# Designing a minibinder for the Clostridium phage gp6-like head-tail connector protein

Target sequence: MSLTTVEKVKSYLQISDSSDYTFIQDLVDYVTEQIENYCSRKFDVATYTETHMCKHKCFPRNTPLKSVISVIRDGMPQNQDTDFKIKGNYIQFNDLKGFTMGGSIVYATDNSIETTITYIAGYDTIPNDLAMAATKLAVIEYKDSRENRLGIEQETEGDVRYTYSKKDSEMPLNISRVLDRYRKVSL

Starting binder: SLEELRALLEQAENATPDNADAIIERLEDALEEFMAQGYDQKPYNAIDDARESVQYRFGKARQ

In silico complex, binder last:
């Protein structure tokens, strides 16, 4: 799923040229991937499976959390309400059960337990700030590409490739400030 | 921020009897922020482990 649309990009650019549709769609797909990579997460509604080391709480990488399909701790299936409860965007465990690790009984109060979760998460509607950030990033890429096509016609002075290489760089600051609201911090 | 998190974890590793209570309070505040925001598992684990470690080293967890 894309974070913006060709129509939103074209509206921002104030263009109606239908010959650019496929190119702009490719840019929309490209910036969607850039943003997902920057944020270290997905935004579309899907089923995800993850393994984490958890004591009392497990945090799905992708949010908003919609439902939990299964939770397996140390190979033992867990039951909702008895063994865990969903607390907004994380899973809270009932730590009264022991687990078998290496032939000994251990408890989550003292040990992180290997926990595999399968869950549904994502945005039914992409938040407006995120969609605008994706739109702006696609617009930047479109303008850079457009200048390069015109630059080829104006390339008597020979700096087009220098311009191309300078534009492979970092996420623009005004866009990254928005994306940081969604970004997963990693140690 | 990530830098603030790393500094807090370093302070927790180097905790002393005189500053342990303040460090525990800061770690507990960070955990509450993580629960409100829905952060990634690894940063949460690091803060929670640090809090537990400081509490254990200075005998402060049992109430």
């Amino acid at each position: 799923m894309s974070l913006t649309t060709v129509e939103k990009v074209k509206s921002y650019l104030q263009i109606s040229d239908s010959s650019d549709y496929t190119f702009i769609q490719d840019l929309v797909d490209y910036v969607t991937e850039q943003i997902e990579n920057y944020c270290s997460r997905k935004f579309d509604v899907a089923t995800y499976t993850e393994t984490h080391m958890c004591k009392h709480k497990c945090f799905p990488r992708n949010t908003p959390l919609k439902s939990v399909i299964s939770v397996i701790r140390d190979g033992m299936p867990q039951n909702q309400d008895t063994d865990f409860k969903i607390k907004g965007n994380y899973i809270q465990f009932n730590d009264l059960k022991g687990f078998t690790m290496g032939g000994s009984i251990v408890y989550a109060t003292d040990n992180s337990i290997e926990t595999t979760i399968t869950y549904i998460a994502g945005y039914d509607t992409i938040p407006n700030d995120l969609a605008m950030a994706a739109t702006k990033l696609a617009v930047i890429e479109y303008k850079d590409s457009r200048e390069n096509r015109l630059g080829i016609e104006q390339e008597t002075e020979g700096d087009v490739r220098y311009t191309y290489s300078k534009k492979d760089s970092e996420m623009p600051l005004n866009i990254s400030r928005v994306l940081d609201r969604y970004r997963k911090v990693s140690l | 921020s990530l830098e603030e998190l790393r500094a807090l974890l370093e302070q927790a590793e180097n905790a002393t009897p005189d500053n342990a209570d303040a460090i525990i309070e800061r770690l507990e505040d960070a955990l509450e922020e993580f629960m409100a925001q829905g952060y990634d598992q690894k940063p949460y684990n690091a803060i929670d482990d640090a809090r537990e470690s400081v509490q254990y080293r200075f005998g402060k967890a049992r109430q």

All structures and effects on binding described here come from computational prediction, not laboratory measurement.

## Asp40Glu and Gln41Leu

Swapped into the starting design, Asp40Glu and Gln41Leu are predicted to impair binding severely. In the original, the binder's loop residue Asp40 forms a salt bridge with target Arg61. Gln41, in helix 3, rests against target His52 and Cys54 and hydrogen-bonds to the backbone of Lys57 and Phe59. Glutamate keeps the charge, but leucine has no side-chain amide to make those bonds, a plausible cause. The mutant has no reliable placement on the target and is dropped.

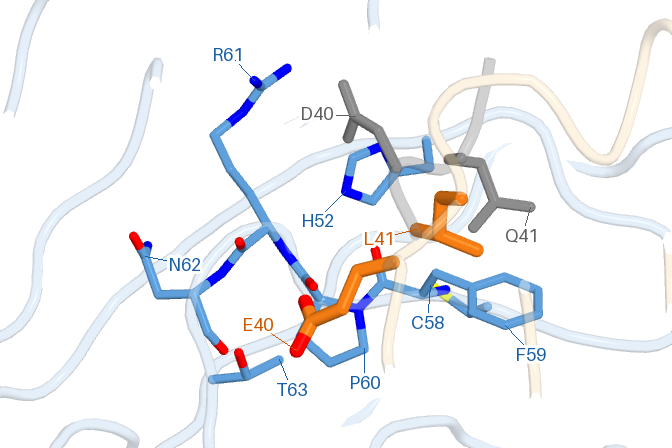
Gln41Leu and Asp40Glu on the earlier pose near target His52, Phe59 and Arg61, with old side chains gray, new ones orange and target residues blue. In every panel, a dashed line is a polar contact in that particular model; the description keeps to bonds found in a majority of the models.

## Gly38Tyr and Asn45Trp

With Gly38Tyr and Asn45Trp, the binder is expected to bind far less readily. Its loop residue Gly38 has a backbone hydrogen bond to target Lys184, and Asn45 in helix 3 bonds to the backbone of target Met53. Two large rings may be hard to accommodate, but without a dependable pose neither can be singled out. The starting design stays.

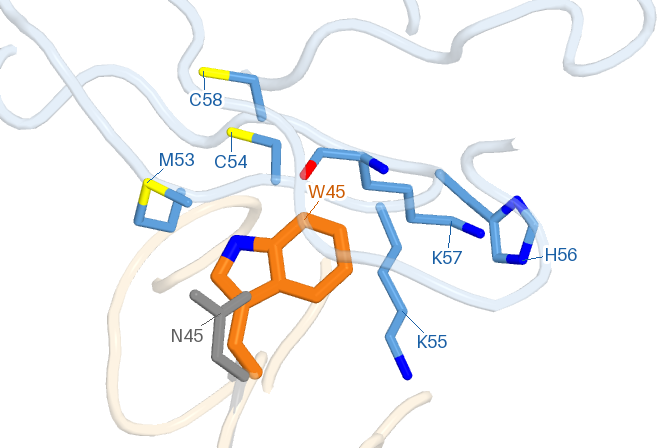
Asn45Trp on the earlier pose, beside target Met53 through Cys58.

## Leu5Phe and Gln41His

Leu5Phe with Gln41His yields a binder predicted to grip much less firmly. Leu5, in helix 1, normally lies against target Leu187, and phenylalanine adds bulk there. Histidine is polar but may not reproduce the reach of Gln41 to the target backbone. No convincing complex emerges, and neither substitution is kept.

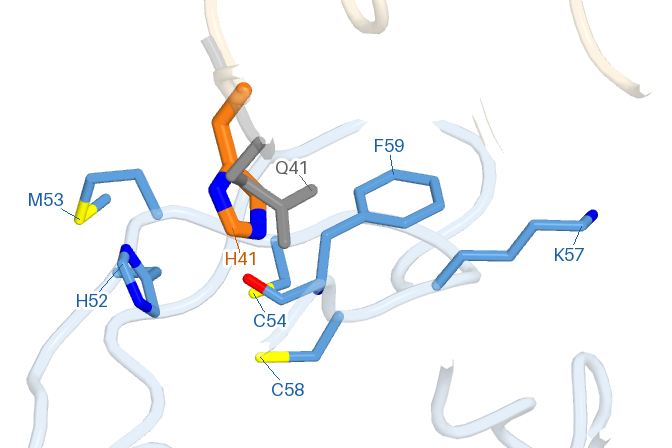
Gln41His among target His52, Cys54, Lys57 and Phe59.

## Tyr39Val and Ala46Arg

For Tyr39Val and Ala46Arg, the computed verdict is favorable. The binder's loop residue Tyr39 only grazes target Phe59 and Lys184, whereas valine settles against Phe59. In helix 3, position 46 just brushes target Leu187 as either alanine or arginine. The new hydrophobic contact is the likelier explanation, though the pair is not separated. This mutant becomes the working design.

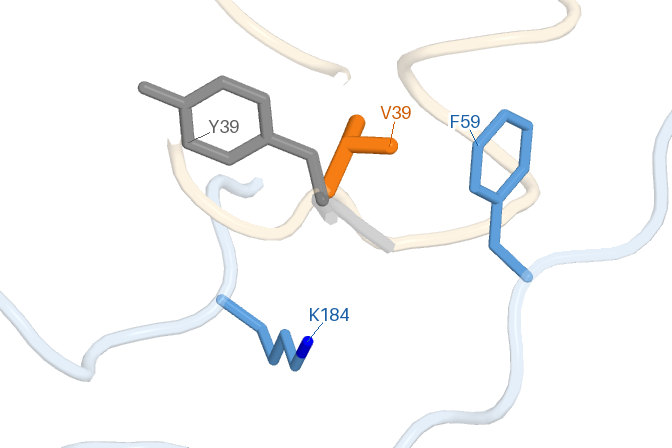
Tyr39Val beside target Phe59 and Lys184.

## Gln41Phe and Tyr44Phe

Introduced into the working design, Gln41Phe and Tyr44Phe sharply weaken predicted binding. The binder's Tyr44, in helix 3, leans on target Phe59 and loses only a hydroxyl. Position 41 loses its hydrogen-bonding amide, which looks the more damaging change, although there is no trustworthy pose to inspect. Both are discarded.

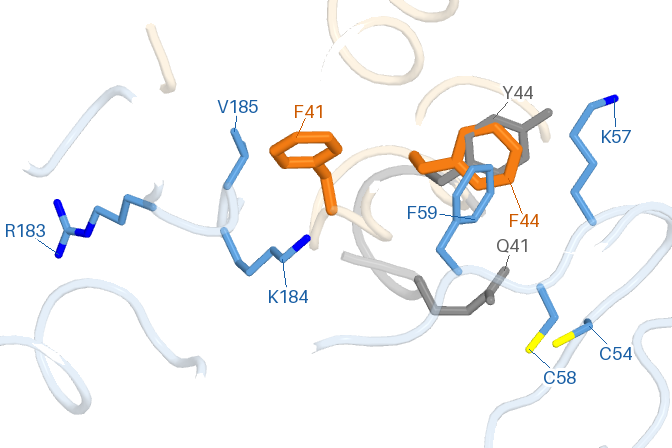
Gln41Phe and Tyr44Phe on the earlier pose, near target Cys54, Lys57, Phe59 and Val185.

## Gln41Val and Tyr44Ile

Carrying Gln41Val and Tyr44Ile, the binder is modelled as binding far less readily. Valine cannot replace the bonds from Gln41 to the target backbone, and isoleucine removes the ring that meets target Phe59. Both are also β-branched, which helices tend to disfavor. Any of these could explain the lack of a settled pose, and the working design stands.

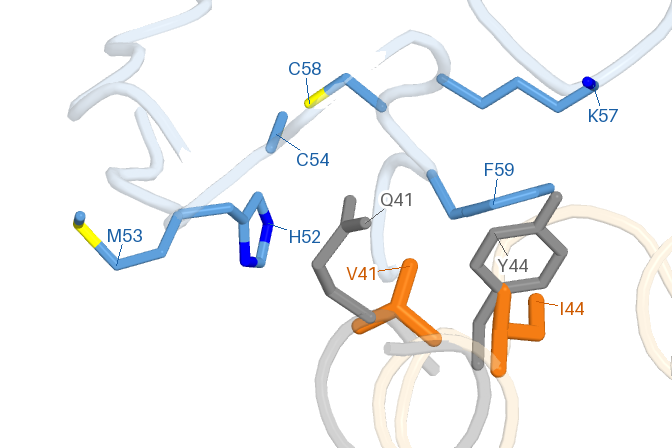
Gln41Val and Tyr44Ile on the earlier pose, near target His52, Cys54, Lys57 and Phe59.

## Asp40Thr and Pro43Ala

Asp40Thr with Pro43Ala gives a firmer predicted grip. The binder's Thr40 gives up the salt bridge to target Arg61, keeps contact with Lys184 and adds Ser186. It also hydrogen-bonds to the Val185 backbone through both its own backbone and its side chain. Ala43, in helix 3, touches target Ser186 as well as the Leu187 that proline reached.

Nearby, binder Gly38 gains a backbone bond to Val185, Val39 packs against that same residue, and Gln41 reaches target Cys58. The loop appears to fit the target's C-terminal tail more closely, outweighing the lost charge pair. Both substitutions carry forward.

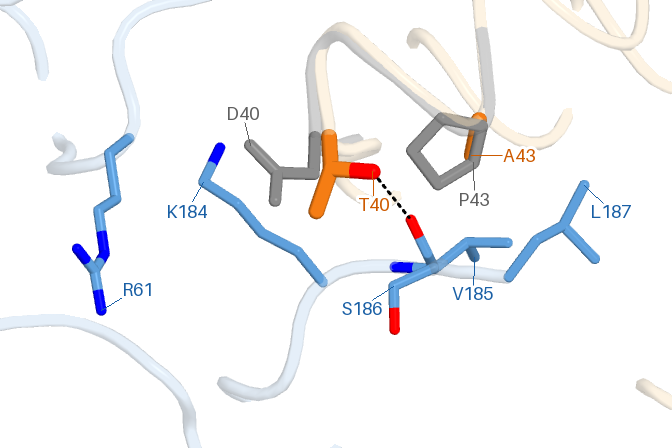
Asp40Thr and Pro43Ala with target Arg61 and Lys184 through Leu187.

## Phe34Leu and Met35Ile

The predicted effect of Phe34Leu and Met35Ile, both in helix 2, is favorable. Leu34 keeps the contact with target Val185. Ile35 retains target Lys57 and Phe59 and picks up Tyr90, which methionine touches in the starting design but not in the working one. Binder Ile47 now meets target Leu187, while Gln41 loses Cys58. Compact aliphatic side chains may fit these hydrophobic surfaces better, and the pair joins the working design.

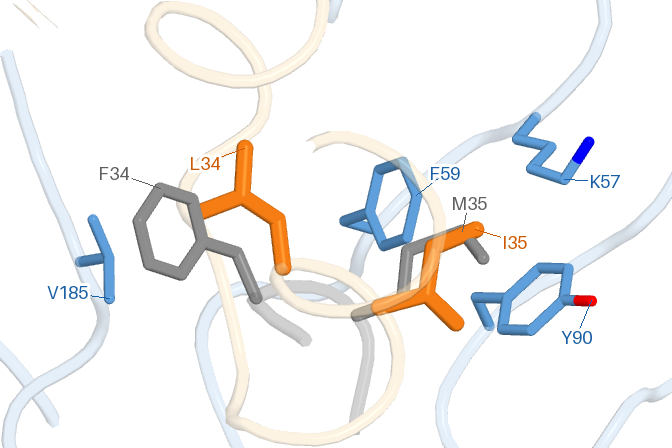
Met35Ile and Phe34Leu with target Lys57, Phe59, Tyr90 and Val185.

## Glu4Ala and Tyr56Arg

Placed in the working design, Glu4Ala and Tyr56Arg leave predicted binding essentially unchanged. Binder position 4, in helix 1, has no persistent target contact in either form. In helix 3, Tyr56 has none either, and arginine only skims target Asp110. Both seem too peripheral to matter, and neither is adopted.

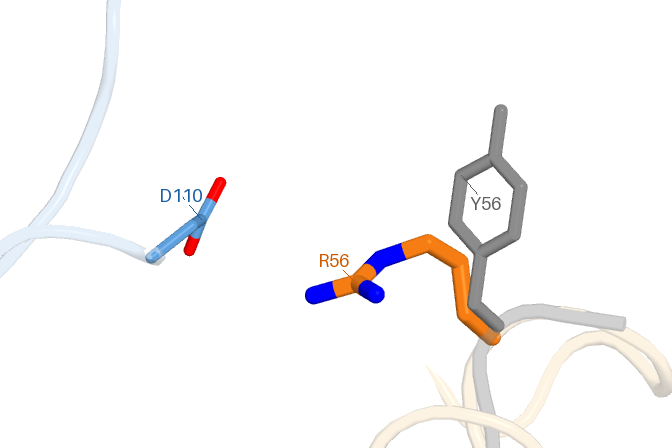
Tyr56Arg near target Asp110.

## Gly38Glu and Asn45Tyr

With Gly38Glu and Asn45Tyr, the binder is expected to bind less readily. Glu38 keeps the backbone bond to target Val185 and adds salt bridges to target Arg41 and Lys184, a hydrogen bond to Thr63 and contact with Tyr182. Tyr45 trades the bond to target Met53 for packing on Cys54 and Lys55 and bonds to the backbone of Lys55 through Lys57.

However, binder Gln41 shifts toward target Cys58 and Phe59, losing Cys54 and its bond to Lys57. Binder Val39 leaves Val185 and bonds to Lys184. The additions may come at the expense of better-placed interactions, and the mutant is set aside.

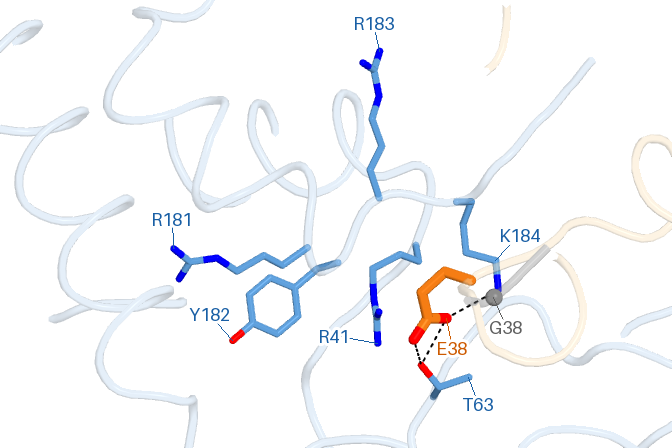
Gly38Glu among target Arg41, Thr63, Tyr182 and Lys184.

## Gln41Ile and Ile47Glu

Gln41Ile with Ile47Glu produces a much looser predicted grip, with no credible docked arrangement. Isoleucine removes the binder's amide bonds to the target's Lys57 and Phe59 backbone. Glutamate puts a charge where helix 3 meets hydrophobic target Leu187. Either could be costly, and neither is retained.

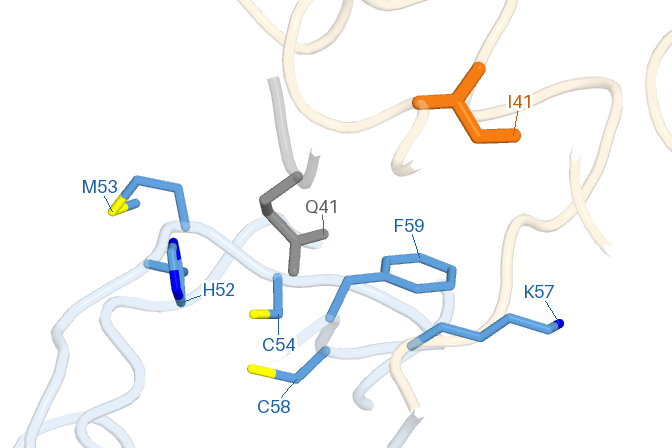
Gln41Ile on the earlier pose, near target His52, Cys54, Lys57 and Phe59.

## Leu34Ile and Arg46Trp

Leu34Ile and Arg46Trp are assessed as neutral for predicted binding. Binder position 34 still contacts target Val185, and position 46, which by now rests on target Leu187, does so with either side chain. The unchanged partners suggest some tolerance at both sites. The working design keeps Leu34 and Arg46.

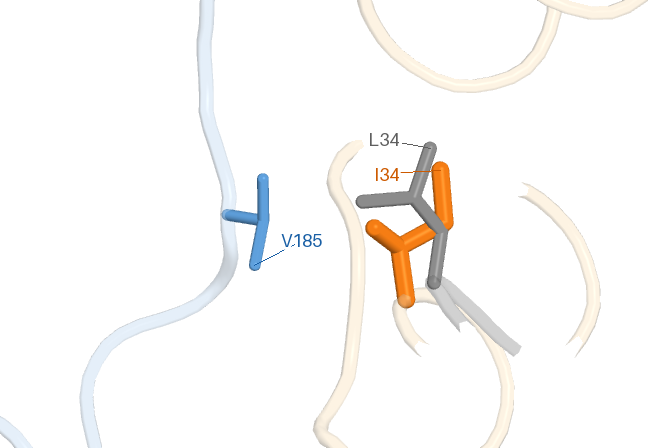
Leu34Ile against target Val185.

## Gln41His and Asp48Asn

Swapped in together, Gln41His and Asp48Asn reduce predicted binding. The binder's His41 touches target His52, Cys54, Cys58 and Phe59 and keeps the backbone bond to Lys57, but not the one to Phe59. Asn48, in helix 3, loses aspartate's faint contact with target Lys55 and His56.

Binder Thr40 gains contact with target Arg61, but Tyr44 loses Lys57 and Asp49 loses its salt bridge to Lys55. Extra packing apparently does not make up for the missing polar interactions, so the pair is dropped.

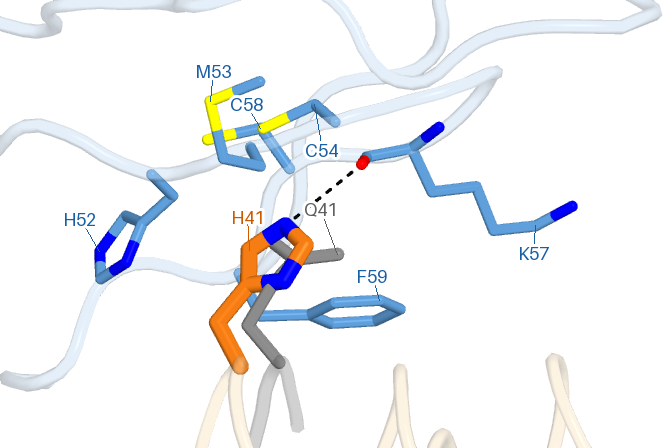
Gln41His beside target His52, Cys54, Lys57, Cys58 and Phe59.

## Leu2Phe and Tyr44Lys

Bearing Leu2Phe and Tyr44Lys, the binder is predicted to bind far less readily. Leu2, in helix 1, normally contacts target Leu187, while Tyr44 lies against target Lys57 and Phe59. Lysine removes the aromatic surface and brings like charges together, a plausible penalty, though the larger Phe2 could contribute. The pose is too uncertain to tell, and both are left out.

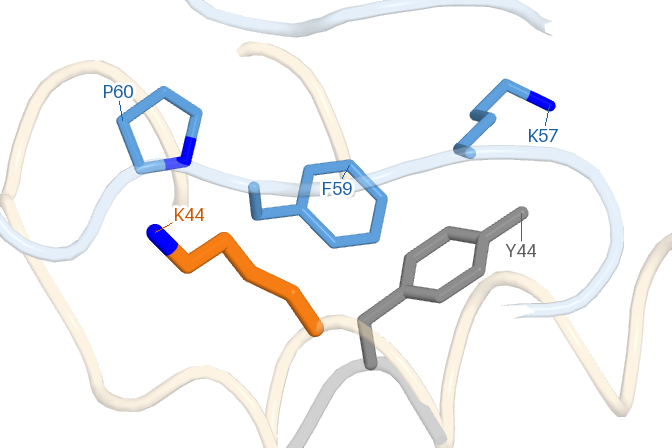
Tyr44Lys on the earlier pose, near target Lys57, Phe59 and Pro60.

## Leu34Phe and Gln41Trp

Leu34Phe with Gln41Trp yields a binder computed to grip much less firmly. Phe34 still touches target Val185. Trp41 contacts target His52 and Met53 but loses Cys54 and both bonds to the target backbone. Binder Asn45 gains a hydrogen bond to target Ser112 and Asp48 a salt bridge to Lys55, while Ile47 loses Leu187. Earlier working designs accommodate Phe34, so tryptophan is the likelier source of so large a drop. The mutant is not kept.

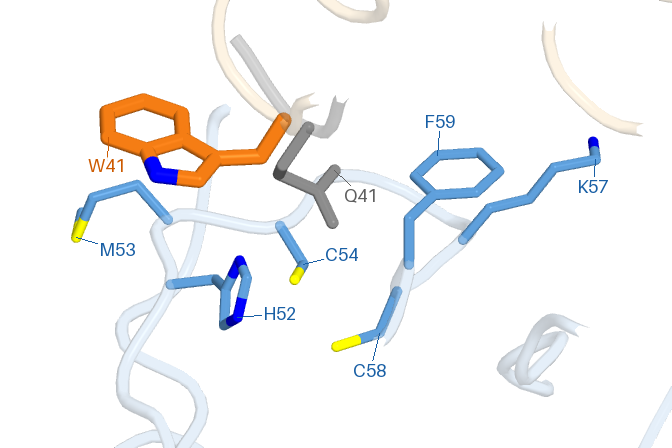
Gln41Trp with target His52, Met53, Cys54, Lys57 and Phe59.

## The resulting design and the target's preferences

The best design combines Phe34Leu, Met35Ile, Tyr39Val, Asp40Thr, Pro43Ala and Ala46Arg. It is predicted to bind far better than the start, with a confidently modelled interface.

Final sequence: SLEELRALLEQAENATPDNADAIIERLEDALEELIAQGVTQKAYNRIDDARESVQYRFGKARQ

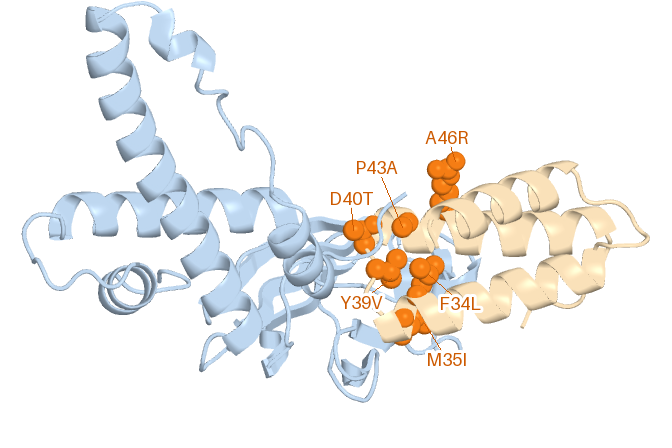
The final complex, with the target pale blue, the binder pale orange and side chains that differ from the start as orange spheres.

The predictions favor a binder that engages both the target's His52 to Phe59 segment and its C-terminal tail. At the first, they favor glutamine at binder position 41, bonding to the backbone of Lys57 and Phe59. Every mutant replacing it fares worse, though each also carries a second substitution. Around it, the preferred arrangement has Tyr44 and aliphatic Ile35 and Val39 against target Phe59, with Asn45 bonding to Met53. Acidic Asp49 and Glu52 pair with target Lys55, and farther out binder Arg62 pairs with Asp110.

At the tail, the predictions favor Gly38 and Thr40 hydrogen-bonding to the Val185 backbone, with a small alanine at 43. Binder Leu34 and Val39 cover Val185, while Leu2, Leu5 and Ile47 supply hydrophobic contact with Leu187. Positions 4, 46 and 56 appear permissive.

On this paired evidence, the models argue against replacing Gln41 or Tyr44, putting a charge at 47, or enlarging 38 and 45 together, even when doing so adds contacts.